# Designing a minibinder against Smoothelin-like protein 1

Here is our target, Smoothelin-like protein 1 from Neognathae: MSPCVCVPHGRSAILEKFGGAATGPAPHLKRAGGTATVKAMLLEWCRARTRGYQHVDVQNFSGSWGSGLAFCALLHSFFPDAFEYGSLEPGARRHNFALAFATAEERVGCAPLLEVEDMVRLPVPDAKCVYTYLQELYRCLVAKGLVKTKKR

And here is the 66-residue minibinder we start with: MSDAEFARAVRADHFGNSLDLAEENYRKFVAARRAGDPEWRRYRRKMLNYPDVIGPLIEIARRDAQ

Backbone model:
Amino acid sequence: MSPCVCVPHGRSAILEKFGGAATGPAPHLKRAGGTATVKAMLLEWCRARTRGYQHVDVQNFSGSWGSGLAFCALLHSFFPDAFEYGSLEPGARRHNFALAFATAEERVGCAPLLEVEDMVRLPVPDAKCVYTYLQELYRCLVAKGLVKTKKR
Amino acid sequence: MSDAEFARAVRADHFGNSLDLAEENYRKFVAARRAGDPEWRRYRRKMLNYPDVIGPLIEIARRDAQ
């Protein structure tokens, strides 16, 4: 006899069942609509870090990242010795993505959540995938002490 | 929002987004395997890129098998 597994055992039920792991340190911030504010603040952080980099004008988590140079600029702002930014070309998308993702993994252990072939296959990156990757990169930078997380 | 509050909020939001993306790839993996689409290997690889949500993802898969 197969029990009816009813039903809407979706992501919400999973998150509740794995409570501590699923909610992280600030679950109320996520559920209180702070997610939209956090996303806007992360975007502004990316914009501030990449200000002044040629070919980069971060306005979103989609098309602004399509050349790969925004990722390169962000990494170069923390690791100017990792590569020459001025020699990069916006049309060399495969190279730019590969360089940025490898640099992030090598320097701060950022998991390669974005695959180069997926990025080059689509003319416009998927905003949720880019945002999630940048959240992971931010986490790694904080863990390495490269981003300030204390007042003052 | 303080810098410390921001860092904590990013971590929490990242966990939820990671689970969303892992589940999306799990669903594509199941559909592709049923259709005989060789892309199922790519979707399987992509869902495994989210180690912090593996437990929740396994639970989703276990429920689907019921």
């Amino acid at each position: 006899m197969s029990p009816c597994v009813c039903v809407p055992h979706g992501r919400s039920a999973i998150l509740e069942k794995f409570g501590g792991a699923a909610t992280g340190p600030a679950p109320h911030l996520k559920r209180a609509g702070g997610t939209a504010t956090v996303k806007a603040m992360l975007l502004e952080w990316c914009r501030a870090r990449t200000r002044g980099y040629q070919h980069v004008d971060v306005q979103n988590f989609s098309g602004s990242w399509g050349s790969g140079l925004a990722f390169c600029a962000l990494l170069h702002s923390f690791f100017p010795d990792a590569f020459e930014y001025g020699s990069l070309e916006p049309g060399a998308r495969r190279h730019n993505f590969a360089l940025a993702f490898a640099t992030a993994e090598e320097r701060v252990g950022c998991a390669p959540l974005l695959e180069v072939e997926d990025m080059v296959r689509l003319p416009v990156p998927d905003a949720k995938c880019v945002y999630t990757y940048l959240q992971e990169l931010y986490r790694c930078l904080v863990a390495k002490g490269l981003v300030k997380t204390k007042k003052r | 929002m303080s810098d410390a509050e921001f860092a904590r909020a990013v971590r929490a939001d990242h966990f939820g987004n990671s689970l969303d993306l892992a589940e999306e790839n799990y669903r594509k993996f199941v559909a592709a395997r049923r259709a005989g689409d060789p892309e199922w290997r790519r979707y399987r690889r992509k869902m495994l890129n989210y180690p912090d949500v593996i437990g929740p993802l396994i639970e989703i898969a276990r429920r689907d098998a019921q």

Let's walk around the site. The binder's first helix sets F6 against target V38, M41, L42 and Y138, then runs along a polar surface formed by target K128, T132, Q135 and E136. Its second helix offers basic side chains to target E115 and D118, and nonpolar ones to target I14 and F18.

All the structures and binding effects here are computed predictions, not measurements. Each mutant is built on the running best and compared with it, and its substitutions carry forward only if it does better.

## The polar surface and the acidic patch

We begin with N17D. On this prediction, it would make binding far weaker. Binder N17 lies against target K128 and T132 and hydrogen-bonds to Q135, whereas the aspartate holds no lasting contact and the binder adopts a different pose. The two side chains have nearly the same shape, so the likely problem is trading a hydrogen-bond donor for a negative charge.

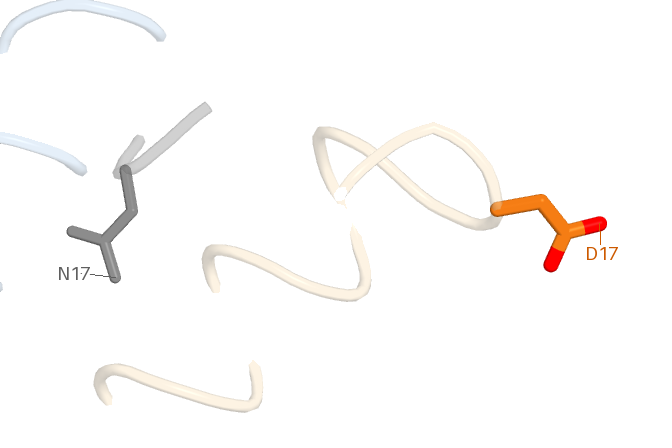
N17D, with the old binder overlaid on the new pose, the old side chain gray and the new one orange; target residues, otherwise blue, are too distant to draw. The close-ups each come from a single predicted structure, whose polar contacts are dashed; the discussion ignores those that don't recur across predictions.

As for F15Y+G16E+A61R, the binder ends up binding worse in the prediction. Binder F15 only grazes target T23, while the tyrosine rests on target G24 and P25. The new E16 forms a salt bridge with target R11, and binder position 61 stays unengaged. But the pose shifts, taking binder D13 off target T35 and binder H14 off target R139. Notice that new contacts need not add up to a better interface.

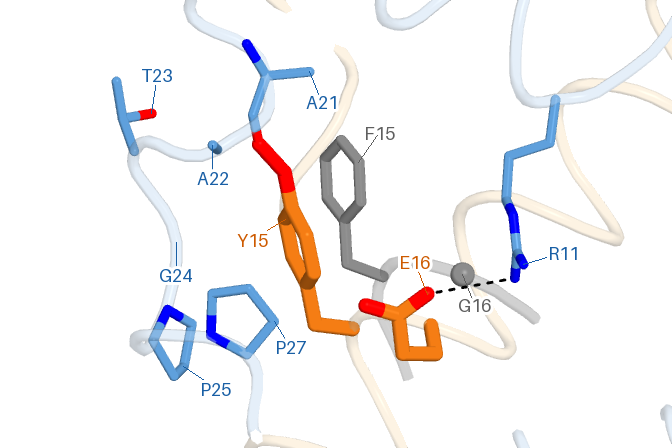
F15Y+G16E, with target R11, T23, G24 and P25 among the residues drawn.

Swapping in H14L+P56Q+I60E is expected to leave us with about as good a binder as before. The leucine gives up the histidine's hydrogen bond to target E136 and sits against target Y131, T132 and Q135. On the second helix, the polar replacements let go of target F18 and I14. The pose is different, and gains may be cancelling losses. We keep the starting design.

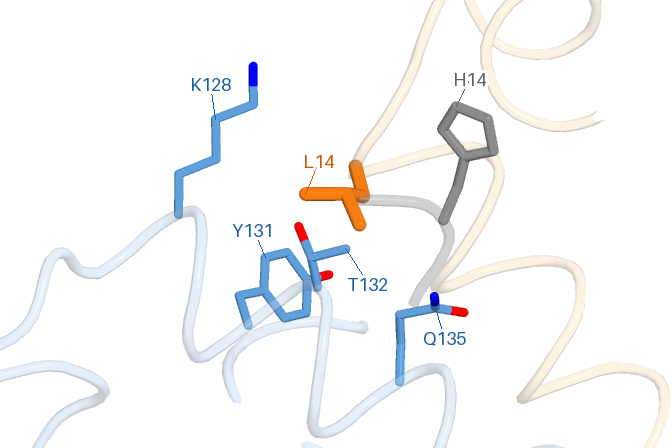
H14L near target K128, Y131, T132 and Q135, with the old binder overlaid on the new pose.

Now we assess R42E, and this mutant is predicted to bind less strongly than the running best. Binder R42 pairs with target D118, although it is also near the positive target R121. The glutamate loses that salt bridge and, in a shifted pose, lies near target E115. Placing an acid beside this acidic patch plausibly explains the cost.

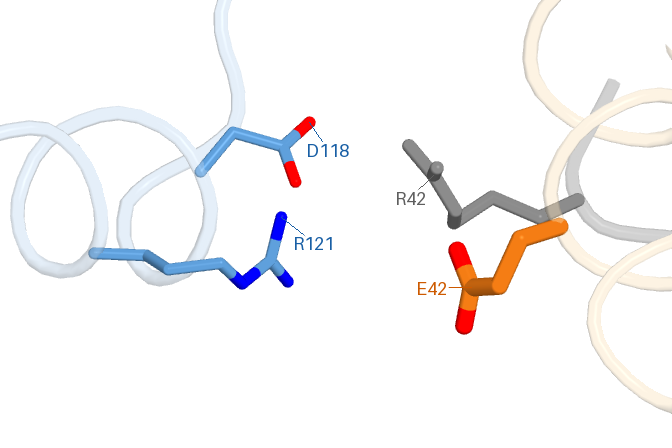
R42E with target D118 and R121.

## Around target R11 and E136

Next comes G16E+R34E+D52R, which on this prediction would make binding far stronger. Where binder G16 merely brushes target K30, E16 forms a salt bridge with target R11. Binder D52 hardly reaches target R139, but R52 pairs with target E105 and leans on P112. Binder position 34 has no stable contact either way.

The pose shifts too, bringing binder A9 onto target V38, binder E39 to target R121, and binder N49 to the backbone of target P112. Better charge matching is a reasonable reading, but we have also seen G16E in a losing mutant, and no substitution is isolated here. All three go into the new running best.

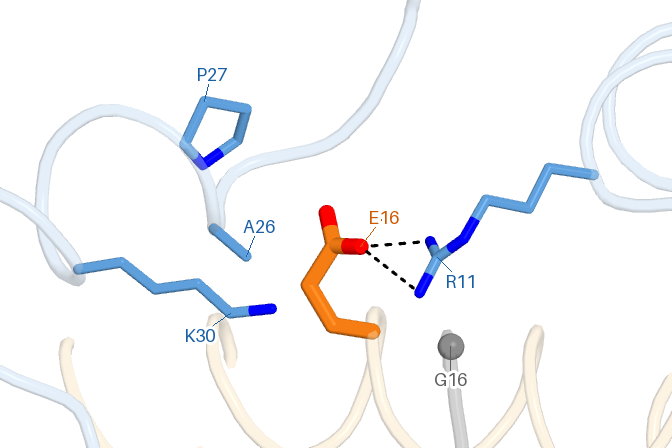
G16E with target R11, A26, P27 and K30.

As for H14L alone, the binder ends up with better predicted binding. Both side chains lie against target Q135 and E136, and leucine does so without the hydrogen bond to E136. Perhaps it covers the carbon portions of these polar residues while costing less to remove from water. Elsewhere, binder E23 gains a hydrogen bond to the backbone of target G10, while binder R52 loses its bridge to target E105. We carry H14L forward.

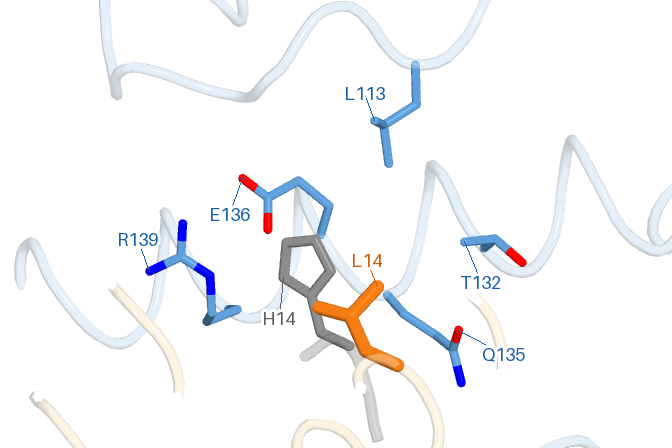
H14L among target L113, T132, Q135, E136 and R139.

## The two ends of the target chain

Swapping in R11P+Y26K+R45N will, by the prediction, leave a weaker binder. Binder R11 rests on target R139, binder Y26 on target H9, and binder R45 pairs with target E115. None of their replacements keeps a partner. Proline may also strain the first helix, though we cannot divide the blame.

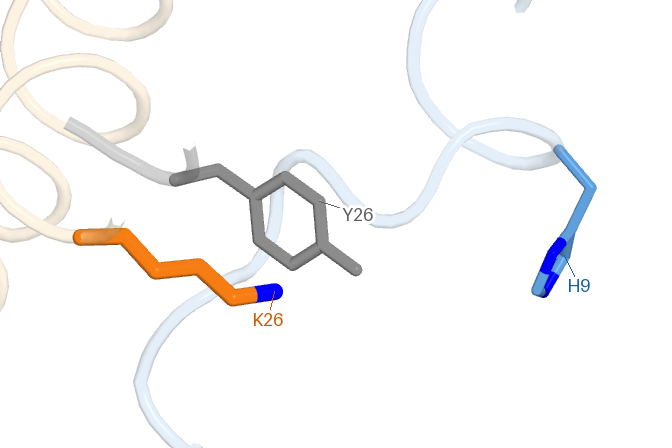
Y26K with target H9.

When we assess D3Y+F15I+E16R, the mutant is modelled as binding less strongly than the running best. The tyrosine touches target T149 just as the aspartate does. Binder F15, however, now nestles against target L15 and L29, and the smaller isoleucine loses that packing. Binder E16 sits between target R11 and R31, where an arginine would plausibly be repelled, and R16 only skims target R11 and T35 as the pose shifts.

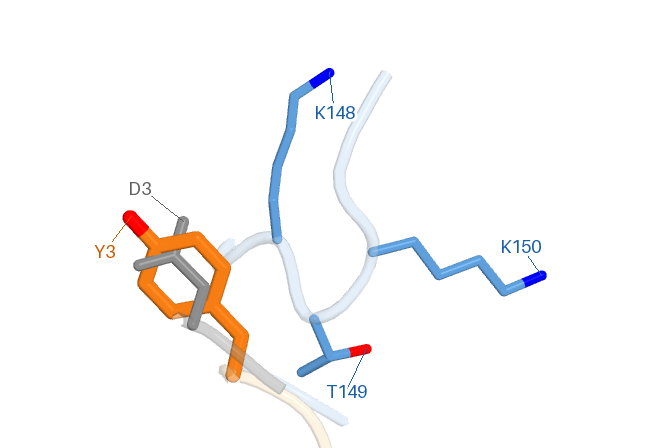
D3Y beside target K148, T149 and K150.

Take L19D next. On this prediction, it would make binding much weaker. Binder L19 lies against target R11 and I14; the aspartate engages neither, and the pose shifts. You might expect an acid to welcome a nearby arginine. But arginine also has a long hydrocarbon stem, and together with the isoleucine it seems to present a surface that needs nonpolar cover.

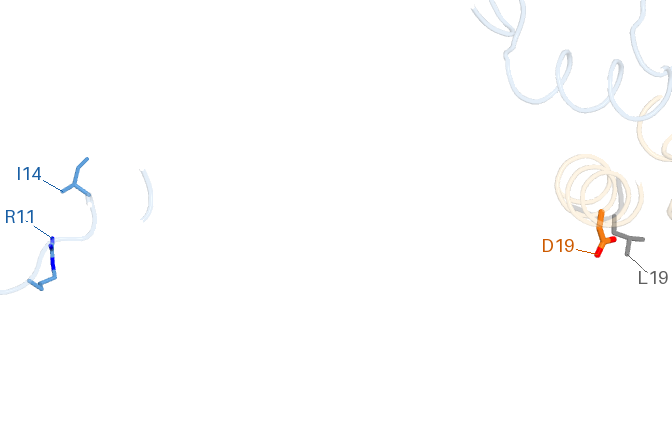
L19D with target R11 and I14.

As for E39K+I54A+L57F, the modelled binder ends up binding worse. Reversing the charge at binder position 39 removes the salt bridge to target R121. Alanine scarcely reaches target F18, which isoleucine covers, and phenylalanine fails to keep leucine's contact with target R139. The pose shifts, and binder F15, E16 and L19 lose contacts as well, so the damage may spread across both helices.

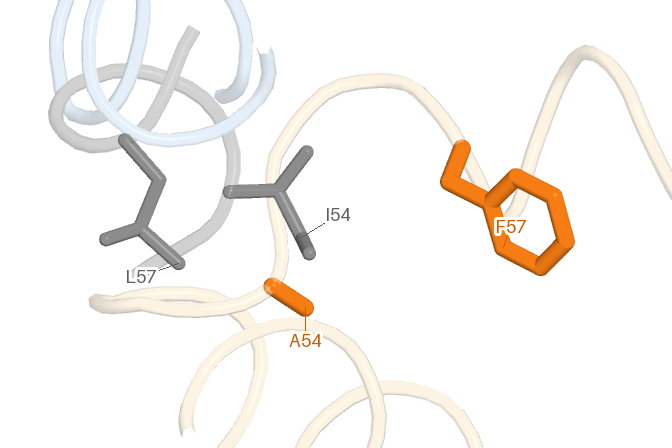
I54A+L57F, with the old binder overlaid on the new pose and no target residue near enough to draw.

Swapping in Y26Q+Y50M+R62Y is predicted to leave a weaker binder. The glutamine keeps the contact with target H9, extends to V7 and P8, and hydrogen-bonds to the backbone of P8 and G10. Binder Y62 stays on target A22 and adds a hydrogen bond to the backbone of target T23. Against that, methionine keeps little of binder Y50's contact with target L113, and binder P51 leaves target I14. The lost nonpolar packing may outweigh the new hydrogen bonds.

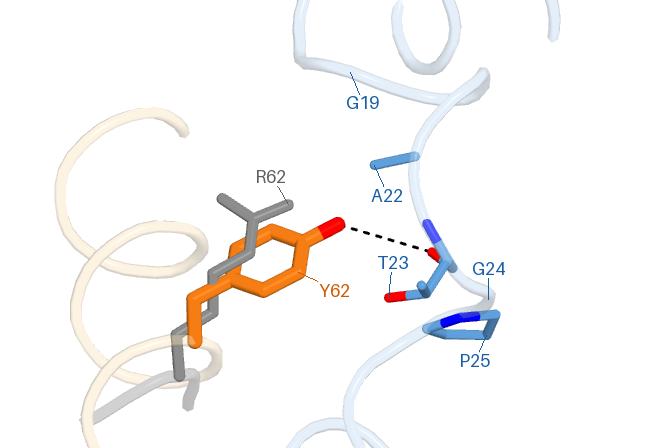
R62Y near target G19, A22, T23, G24 and P25.

## Along the target helix from Q135 to R139

We turn to L14W+E16Q+L21M, which is computed to bind far less strongly than the running best. Tryptophan retains the contacts with target Q135 and E136, adds R139, and hydrogen-bonds to E136. Glutamine stays on target R31 but loses the salt bridge to target R11. Methionine keeps target K128 and exchanges T132 for C129. Elsewhere, packing on target V38 and Y131 is lost. The missing charge or the added bulk could matter, but the contacts don't readily explain so large a drop.

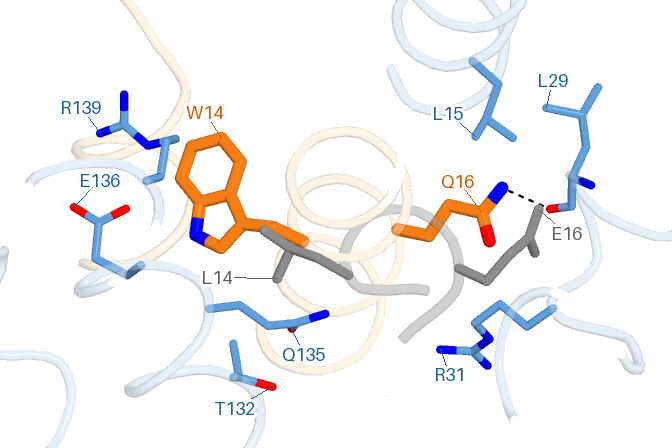
L14W+E16Q with target residues including R31, Q135, E136 and R139.

On this prediction, A7Y+E23R+R44L would make binding about the same. Binder A7 hardly reaches the target, whereas tyrosine spreads over target Y138, R139, V142 and T149. Meanwhile, binder R23 lacks the glutamate's hydrogen bond to target G10, and binder L44 gives up a glancing touch on target V7. With the pose shifting, these effects may offset one another. The running best stands.

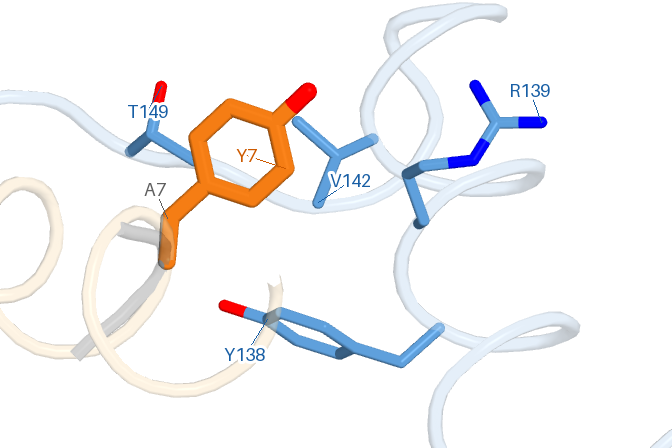
A7Y with target Y138, R139, V142 and T149, the old binder overlaid on the new pose.

As for L14H+E16P+R62E, predicted binding ends up worse. Histidine restores the hydrogen bond to target E136, but undoes a substitution that helps on its own. Proline touches target L15 in place of the glutamate's partners, target R11 and R31, and may disturb the helix. Binder position 62 leaves target A22 for a faint contact with target K17. Any of these could contribute.

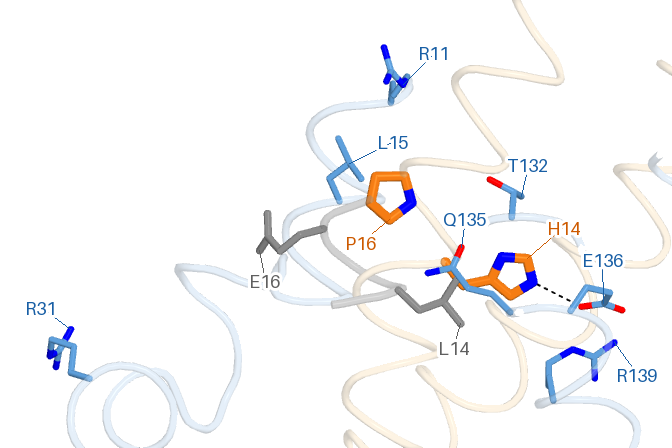
L14H+E16P with target residues including R11, L15, R31, Q135 and E136.

## The acidic patch and its surroundings

Swapping R42E into the present running best is expected to leave a roughly equal binder. The salt bridge to target D118 goes, as does the close approach to the like-charged target R121. This time the glutamate has no persistent contact, whereas in the starting design it ends up near target E115. That may be why the same substitution is now tolerated. We keep the arginine.

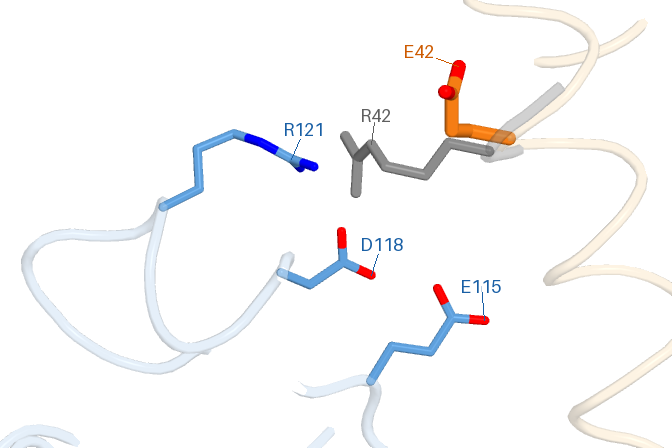
R42E with target E115, D118 and R121.

When we assess R33E, the mutant is predicted to bind about as strongly as the running best. Neither side chain holds on to the target, which probably explains why the charge matters so little. Binder E23 loses its hydrogen bond to target G10 with no evident cost, and the running best is unchanged.

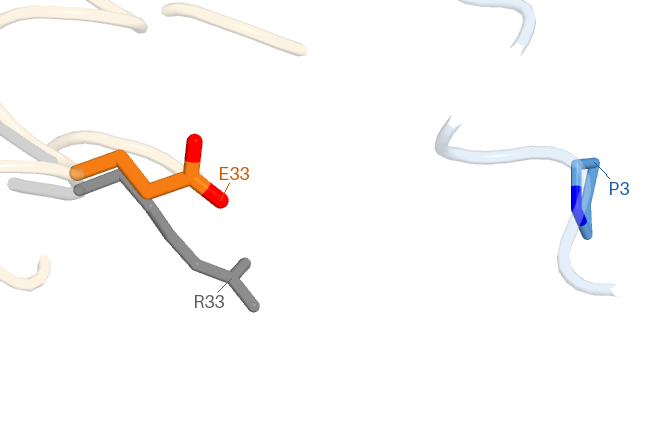
R33E with target P3.

## The whole interface

Our best design overall carries H14L+G16E+R34E+D52R, and it is predicted to bind far better than the start, with a confidently modelled interface.

Here is its sequence: MSDAEFARAVRADLFENSLDLAEENYRKFVAAREAGDPEWRRYRRKMLNYPRVIGPLIEIARRDAQ

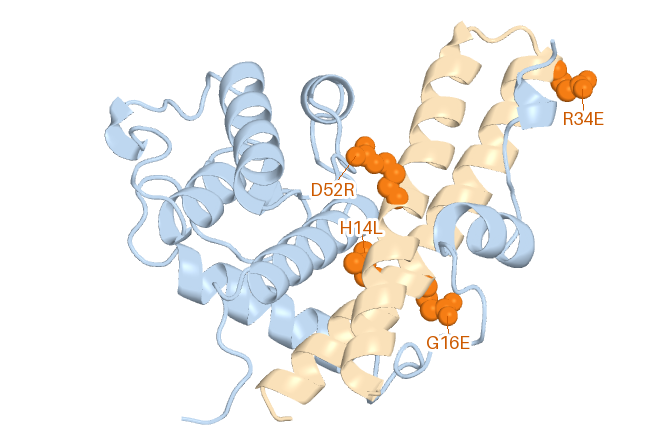
The final complex, with the target pale blue, the binder pale orange and the side chains that differ from the start as orange spheres.

So what does this target want? The clearest lessons come from single substitutions on the binder's first helix. The predictions favor a neutral amide at position 17 to hydrogen-bond with target Q135, a leucine at 19 to cover target R11 and I14, and leucine over histidine at 14, against target Q135 and E136.

With less certainty, because these positions change only in combination, they favor a glutamate at binder position 16, between target R11 and R31, and another at 39, facing target R121. They also favor keeping substantial hydrophobic side chains: binder F15 on target L15 and L29, binder Y50 on target L113, and binder I54 on target F18. Binder E34 and R52 arrive with the large gain but have no lasting contact in the final model. Binder F6 and D13 are well engaged, though untested.

The predictions argue most firmly against aspartate at binder positions 17 and 19. They also suggest avoiding an acid wherever the pose brings it close to target E115, and holding on to nonpolar packing even when extra hydrogen bonds are on offer.